Scientist: One lysine stands out on this bacterial iron-binding protein: it sits in a loop and meets both the heavy and light chains of our antibody Fv.

The target sequence is MATKLTVLSNGSLRVEGTDFELVDAQGNTYGLGGRERISICRCGLSANKPYCDGSHKGHFEHDATAFDLPAPGTAPAKPTPPPATPDQPLG

The starting design is VH: EVQLVQSGAEVKKPGESLKISCKGSGYTFTKYLISWVRQMPGKGLEWMGFINPYIGLTNYAPSFQGQVTISADKSISTAYLQWSSLKASDTAMYYCAREESVSDFSPLDSWGQGTLVTVSS VL: DIQMTQSPSSLSASVGDRVTITCRASQSIYDFLAWYQQKPGKAPKLLIYAASSLQSGVPSRFSGSGSGTDFTLTISSLQPEDFATYYCQQDYDVPFTFGQGTKVEIK

A model of the two together, with the target as the first chain:
């Protein structure tokens, strides 16, 4: 089953499906206990990170209305290196 | 076995303070939120607030904000509900209950037996 | 605050009857709804969470349905031990408000 990720306003990242795995930075897999739906913390307050535990409710605000990212630039300018020391303000 | 065991019934007078307790066992106490629920005599259930016992984060229903304090001592797996000055209208049954901790749903999946608080002049 | 309105406030039914209790939210709560059973002198017991998911250990005669604002608890064949008061609760946003309760009595 294709995995669906849903970003809930004021809430978690919900992950639903049978074709995903959750891994740590070393590639070790979290055991999901047979679950096909999990919720990932977005608020930073969960007592059971990385999972949502409901602590976001009343404490986290985000309007998760979807939007499109702009296309990658076709010819992005190379950043100019900053001066070796900060200059005085231009008057 | 998950258990929430609450302190015993209390008979108090208006103006007195009170702290009732809820001790969790059979699970990792700090990984679950604890809610308090009031039931006035002959009435329905009212959600009062929750605590995240790991970091001490609380949230109160507006009608209880400033009226009670919810706290926890994670070293003894115990949550508390306390009043600085009881009113006769605080006479009720008080439940603690554990929230599920691996989703964005917050069902109360285990409940304490309740603590009856009677406040009479 | 999200208001939760249960209907009916009470009902009388016979063993074996199909019983339906409704719960309406004042705004969409999606599927963030739980149902509880409470018998006299006892703590409430979770029956249904996420509108339709049956809690472990709850008999399959209990079912929940609905989403958005309108929700239903159904007992397909009422048993003697099902005479109790039933509450819905939204858990979409704080405060996690309960409905006023529905008392199910034996006819």
């Amino acid at each position: 089953m294709a995995t669906k990720l849903t970003v809930l306003s004021n809430g978690s990242l919900r992950v639903e499906g049978t074709d995903f795995e959750l891994v740590d930075a070393q590639g070790n897999t979290y055991g999901l206990g047979g679950r096909e739906r999990i919720s990932i913390c977005r608020c930073g307050l969960s007592a059971n990170k990385p999972y949502c535990d409901g602590s976001h409710k009343g404490h986290f605000e985000h309007d998760a209305t979807a939007f499109d990212l702009p296309a990658p630039g076709t010819a992005p300018a190379k950043p100019t290196p900053p001066p070796a020391t900060p200059d005085q303000p231009l008057g | 076995e998950v258990q929430l065991v609450q302190s015993g019934a209390e008979v108090k007078k208006p103006g007195e303070s009170l702290k009732i307790s809820c001790k969790g066992s059979g699970y990792t106490f700090t990984k679950y939120l604890i809610s308090w629920v009031r039931q006035m005599p002959g009435k329905g259930l009212e959600w009062m607030g929750f605590i995240n016992p790991y970091i001490g984060l609380t949230n109160y229903a507006p009608s209880f904000q400033g009226q009670v304090t919810i706290s926890a001592d994670k070293s003894i797996s115990t949550a508390y509900l306390q009043w600085s000055s009881l009113k006769a209208s605080d006479t009720a049954m008080y439940y603690c209950a554990r929230e599920e901790s691996v989703s964005d749903f917050s069902p109360l999946d285990s409940w304490g037996q309740g603590t009856l608080v009677t406040v009479s002049s | 605050d999200i208001q939760m309105t249960q209907s009916p406030s009470s009902l009388s039914a016979s063993v074996g009857d199909r019983v339906t209790i409704t719960c309406r939210a004042s705004q969409s709560i999606y599927d963030f709804l739980a149902w509880y059973q409470q018998k006299p002198g006892k703590a409430p017991k979770l029956l249904i969470y996420a509108a339709s998911s049956l809690q472990s250990g709850v008999p399959s005669r209990f079912s929940g349905s609905g989403s958005g604002t309108d929700f239903t608890l159904t007992i397909s064949s009422l048993q003697p031990e099902d005479f109790a008061t039933y509450y819905c609760q939204q858990d979409y946003d704080v405060p996690f408000t309960f409905g006023q309760g529905t008392k199910v009595e034996i006819k």

Colleague: That is target K57, numbering sequentially along each chain. Its loop lies against both antibody chains, while heavy CDR-H3 also reaches strands carrying target R14 and R37. Every structure and binding change here is computed from modelled interfaces, not measured.

Scientist: What's heavy S103->R, in CDR-H3, likely to do to binding?

Colleague: Likely nothing. Serine and arginine make the same backbone-to-backbone hydrogen bond with target C52. The arginine brings its positive charge near target R35, and two hydrogen bonds disappear elsewhere, but without evident cost. The starting design remains the current lead.

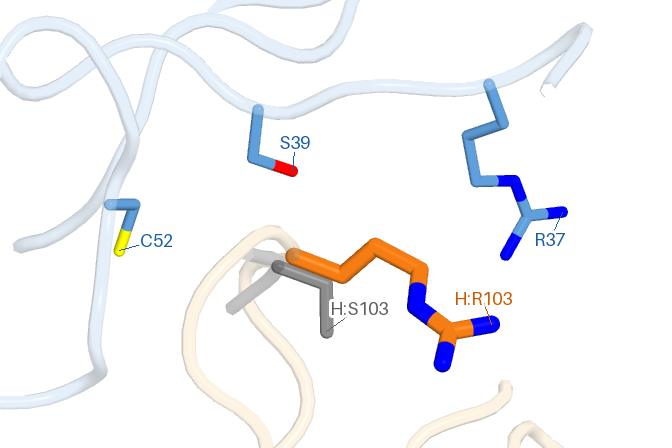
Heavy S103->R near target R37, S39 and C52, with the old side chain gray, the new one orange and target residues blue. Throughout, dashed lines are the polar contacts of just the one model drawn; some don't hold up in repeat predictions, and the text doesn't count them.

Scientist: How does heavy S101->G change binding?

Colleague: It leaves predicted binding as is. This CDR-H3 position hydrogen-bonds to target N48 through its backbone, which glycine can do equally well. The serine stays.

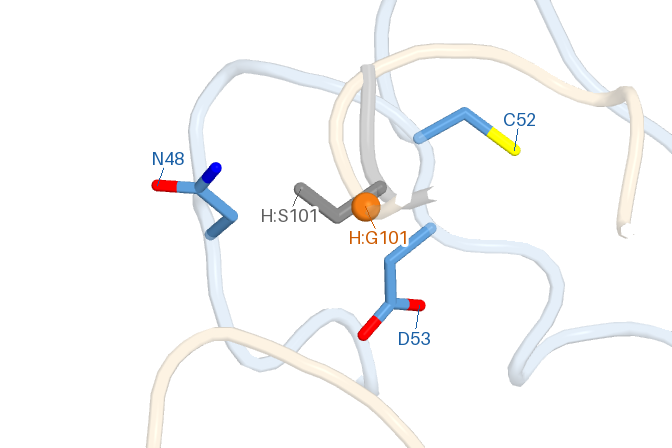
Heavy S101->G beside target N48, C52 and D53.

Scientist: Is heavy S103->L a favourable change?

Colleague: Neutral, by prediction. The backbone bond to target C52 gives way to one with R14, and the leucine rests against target R14, R37 and I38. Meanwhile heavy D104 loses its salt bridge to R14. Gains and losses may cancel, and the variant is not carried forward.

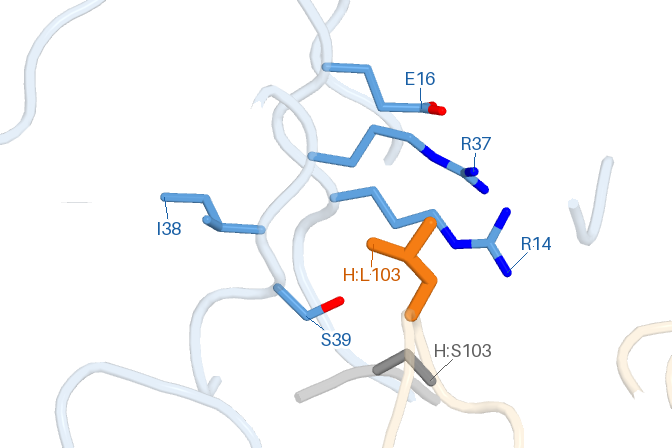
Heavy S103->L near target R14, E16, R37, I38 and S39, with the old binder laid onto the new pose.

Scientist: What's light F96->D likely to do?

Colleague: Likely enhance binding. In CDR-L3, the phenylalanine lies against target K57, whereas the aspartate forms a salt bridge with it. Light D91 gains a salt bridge to the same lysine, and light F32 settles against target R14, though a few heavy-chain contacts go. Pairing the lysine's charge seems worth more than covering it with a ring. This variant becomes the current lead.

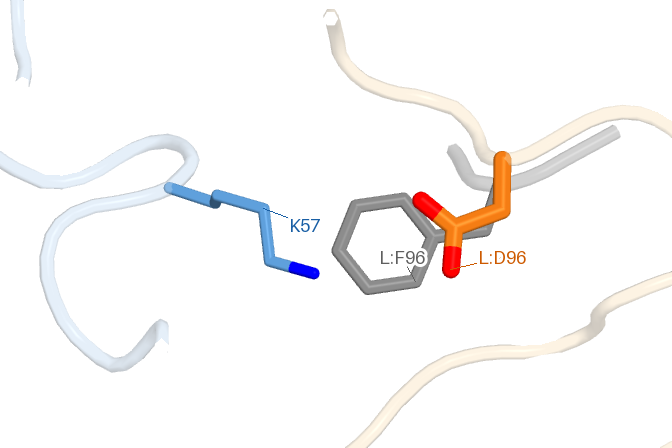
Light F96->D beside target K57.

Scientist: How does heavy N52->Q + F105->N change binding?

Colleague: It boosts predicted binding. In CDR-H2, the glutamine keeps the asparagine's hydrogen bonds to target S55 and the L45 backbone, and its extra length lies against target A47. In CDR-H3, heavy F105 has no stable contact in the current lead, while asparagine there hydrogen-bonds to target R14 and R37, plausibly because its amide oxygen suits arginine donors. Neighbouring heavy D104 also nestles against target R14 and C52. The two substitutions arrive together, so neither can claim the credit, and both go into the current lead.

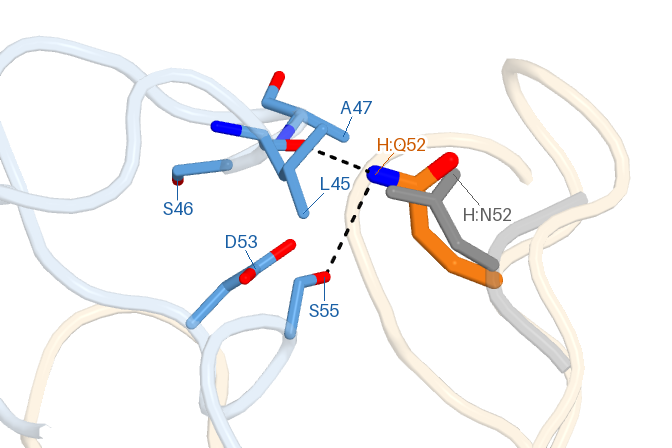
Heavy N52->Q among target L45, S46, A47, D53 and S55.

Scientist: Would heavy N59->D be favourable?

Colleague: It is predicted to be neither favourable nor harmful. Either side chain at this CDR-H2 position only grazes target K57, G58 and H59. The added negative charge forms no salt bridge, so merely being near the lysine appears insufficient. The current lead stands.

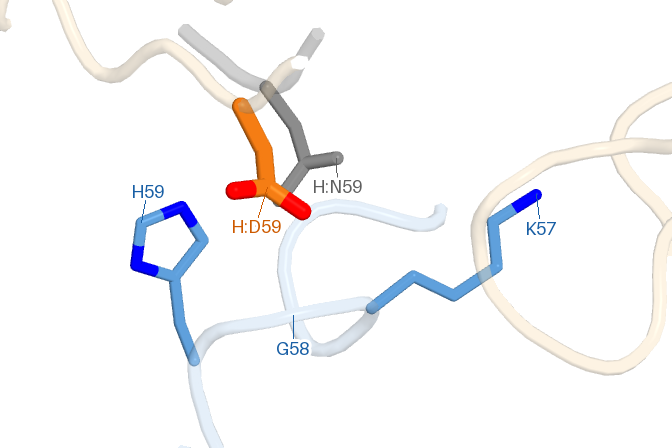
Heavy N59->D near target K57, G58 and H59.

Scientist: What should we expect from heavy L33->F + N105->H?

Colleague: Likely much weaker binding. The CDR-H1 leucine sits on target D53 and G54, and phenylalanine extends that contact to S55. But the histidine only brushes target R14 and R37, giving up the asparagine's hydrogen bonds. Heavy S103 also loses its bond to target C52, and heavy D104 some of its packing. The larger ring at 33 could be shifting the fit, or histidine could suit the arginines poorly; this variant cannot separate the two. Neither is kept.

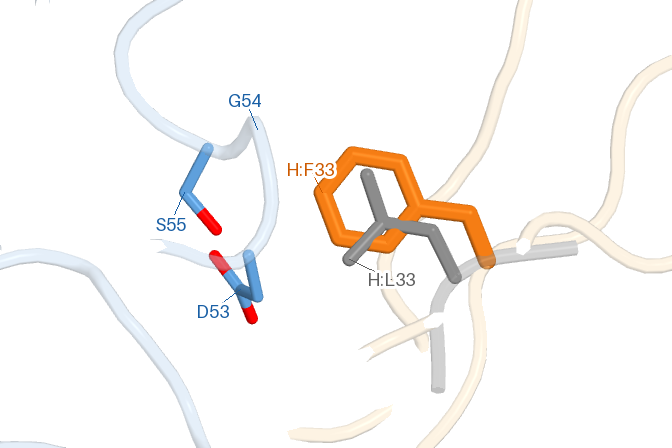
Heavy L33->F against target D53, G54 and S55.

Scientist: Briefly, how does heavy L57->V + light D96->N change binding?

Colleague: It erodes predicted binding. The CDR-H2 leucine spans target L45, S55 and H59, and the shorter valine no longer reaches S55. The uncharged asparagine on the light chain loses the salt bridge to target K57 and finds no lasting replacement. Either loss could matter, and new contacts with target N48 evidently don't compensate. We keep the current lead.

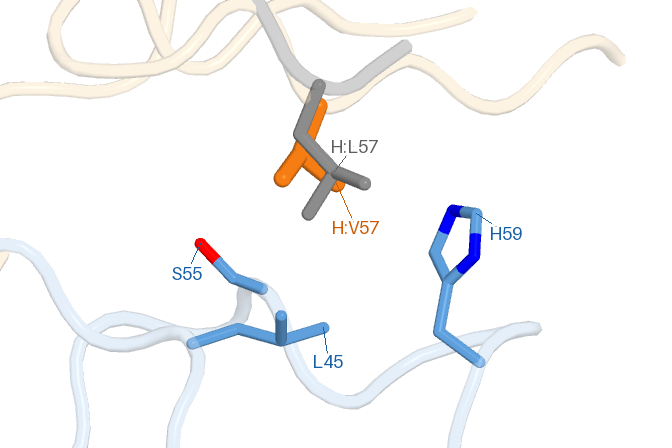
Heavy L57->V beside target L45, S55 and H59.

Scientist: Is heavy L57->Y favourable?

Colleague: No, it is predicted to be unfavourable. Tyrosine keeps the contact with target L45 but loses both S55 and H59. A smaller and a larger side chain each cover less of this patch, which suggests that leucine's shape fits it. The leucine stays.

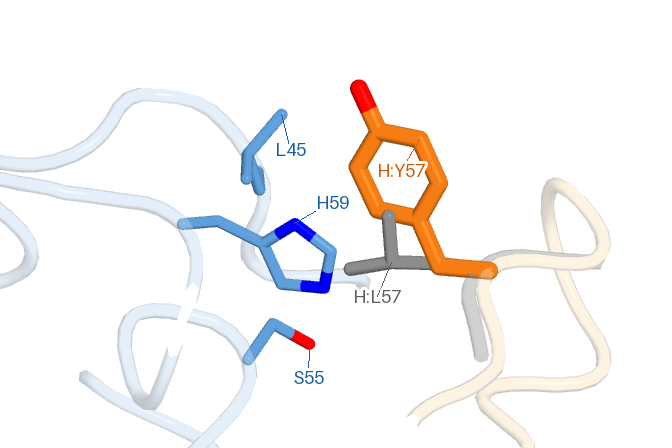
Heavy L57->Y beside target L45, S55 and H59.

Scientist: What's heavy P53->A likely to do?

Colleague: Probably nothing to binding. Neither residue makes a persistent contact with the target, and CDR-H2 seems to tolerate losing the proline's rigidity. The current lead is unchanged.

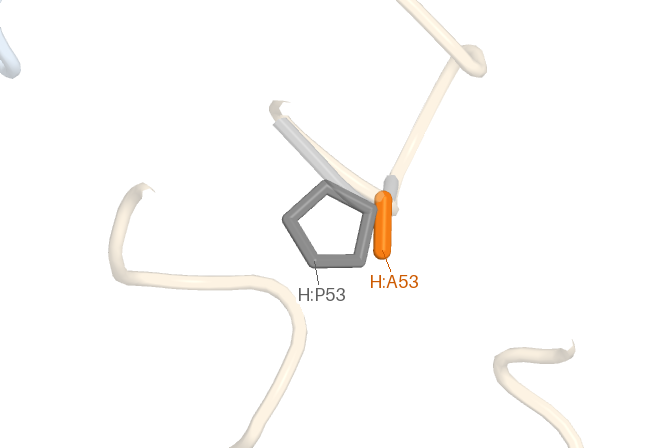
Heavy P53->A, with no target residue close enough to be drawn.

Scientist: How does light D31->H change binding?

Colleague: It sharply erodes predicted binding. In the current lead, this CDR-L1 aspartate forms salt bridges with both target R14 and R37. Histidine, mostly neutral, engages neither. Heavy N105 also loses its bond to R37, and heavy D104 its packing on R14. Since this is a lone substitution, it is good evidence that the arginine pair wants a negative charge here. The aspartate is retained.

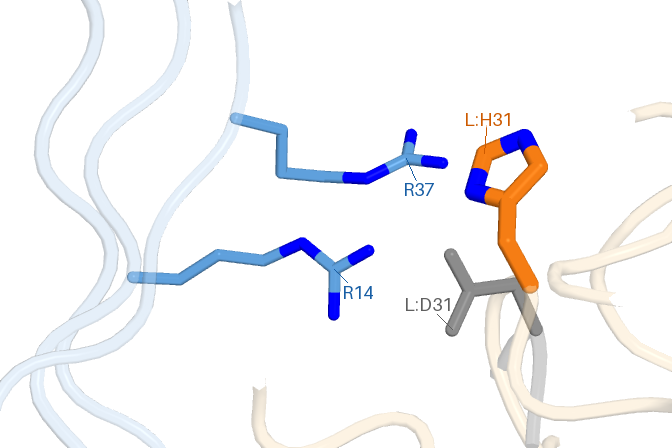
Light D31->H near target R14 and R37.

Scientist: Is heavy S106->R + light D31->S a favourable change?

Colleague: No, it is predicted to be strongly unfavourable. In CDR-H3, heavy S106 hydrogen-bonds to target K57, while arginine lies along target C52, D53 and G54 instead. Serine on the light chain loses both salt bridges to the target arginines. The bonds from heavy S103 to target C52 and heavy D104 to target S12 also go. Losing light D31 could explain much of the drop, as with histidine, so the effect of heavy R106 itself is uncertain. Neither is adopted.

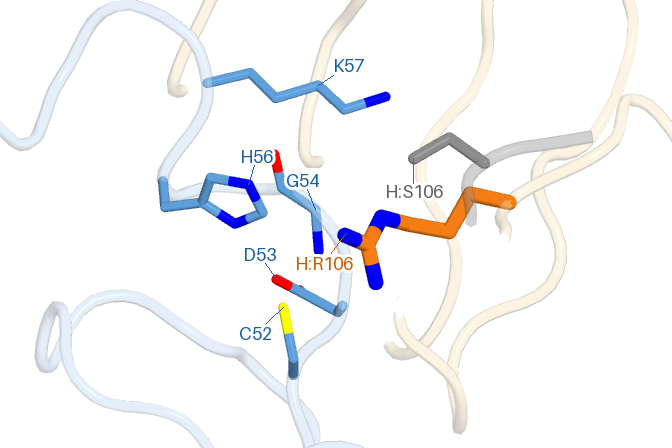
Heavy S106->R near target C52, D53, G54, H56 and K57.

Scientist: What's heavy K31->Y + N105->D likely to do to binding?

Colleague: Likely diminish it. The CDR-H1 lysine rests on target N48 and hydrogen-bonds to it, whereas tyrosine only skims that loop. Aspartate at heavy 105 makes a salt bridge with target R37, but replaces hydrogen bonds to both R14 and R37. Heavy S103 and D104 also lose contacts with target C52. The blame can't be divided, but a new salt bridge clearly doesn't guarantee a better prediction. The current lead holds.

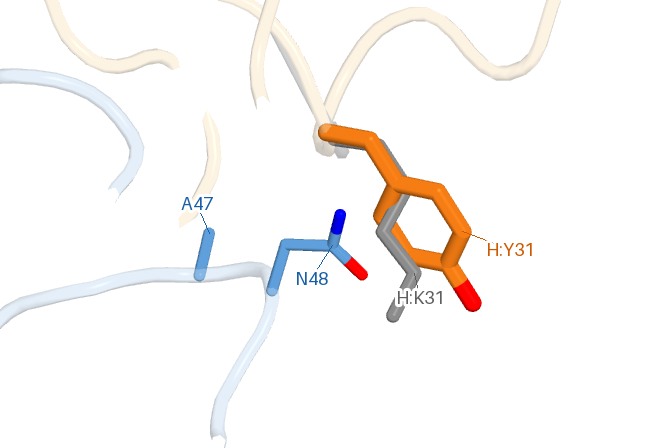
Heavy K31->Y near target A47 and N48.

Scientist: How does heavy V102->F change binding?

Colleague: It boosts predicted binding. The valine in CDR-H3 is only loosely near target R35, S39, N48, Y51 and C52, while phenylalanine makes firm contact with N48. Heavy K31 adds a backbone hydrogen bond to N48, and heavy Q52 and S101 both engage target D53, although heavy N105 lets go of R37. The ring probably fills spare room and helps seat this target loop. This variant is now the current lead.

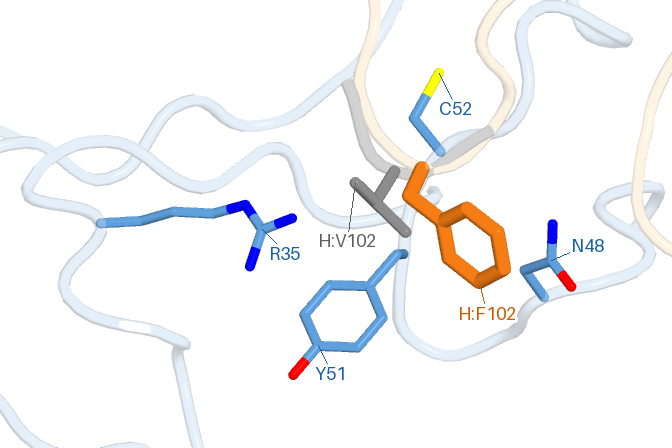
Heavy V102->F among target R35, N48, Y51 and C52.

Scientist: Would heavy F50->L be favourable?

Colleague: Neutral in the predictions. The CDR-H2 phenylalanine has only glancing contact with target G54, S55, K57 and H59, and leucine has none that persists. Heavy N59 gains hydrogen bonds to target H59 and the K57 backbone, without an overall benefit. The phenylalanine stays.

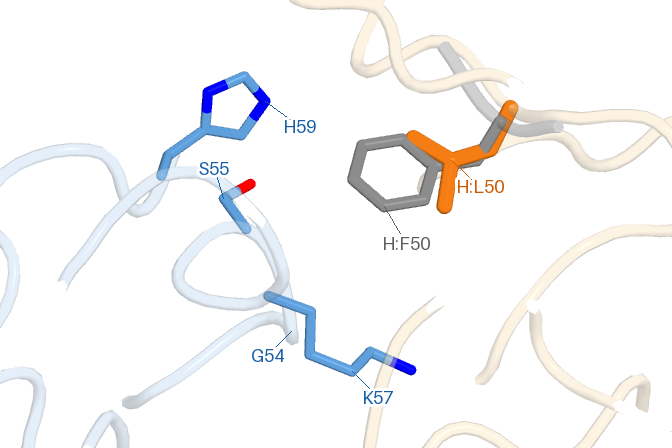
Heavy F50->L near target G54, S55, K57 and H59.

Scientist: Which design comes out best overall?

Colleague: The one carrying light F96->D and heavy N52->Q + F105->N + V102->F. It is predicted to bind far better than the start, with a confidently modelled interface.

Its sequence is VH: EVQLVQSGAEVKKPGESLKISCKGSGYTFTKYLISWVRQMPGKGLEWMGFIQPYIGLTNYAPSFQGQVTISADKSISTAYLQWSSLKASDTAMYYCAREESFSDNSPLDSWGQGTLVTVSS VL: DIQMTQSPSSLSASVGDRVTITCRASQSIYDFLAWYQQKPGKAPKLLIYAASSLQSGVPSRFSGSGSGTDFTLTISSLQPEDFATYYCQQDYDVPDTFGQGTKVEIK

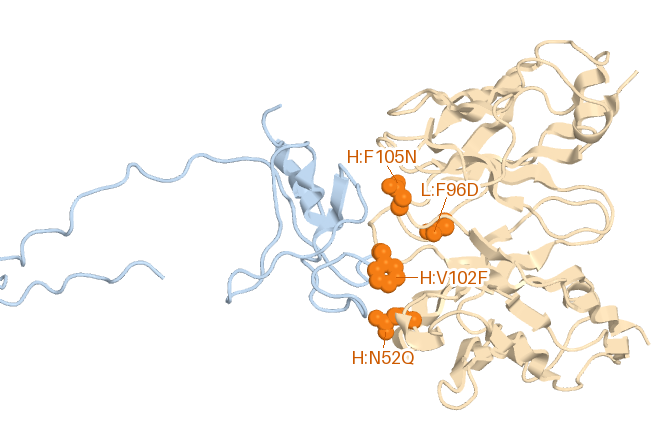
The whole final complex, with the target pale blue, the binder pale orange and side chains that differ from the start as orange spheres.

Scientist: So what does this target want from a binder?

Colleague: The predictions favour acidic side chains placed directly against its basic ones: light D31 between target R14 and R37, and light D96 at target K57. Heavy D104, never substituted here, also pairs with R14 and hydrogen-bonds to target S12 and S39.

Along the target's loop, they favour an aromatic ring at heavy 102 against N48, and leucine at heavy 57 across L45, S55 and H59. Glutamine at heavy 52 and asparagine at heavy 105 are favoured as a pair, supplying hydrogen bonds to the loop and to R14. Heavy K31 and L33 are safest kept, though each is changed only alongside another substitution. Heavy 50, 53, 59, 101 and 103 tolerate the replacements tried but gain nothing.

Above all, the predictions argue against removing the charge at light 31. They also discourage tyrosine at heavy 57 and, less certainly, neutralising light 96 or replacing the asparagine at heavy 105 with histidine or aspartate.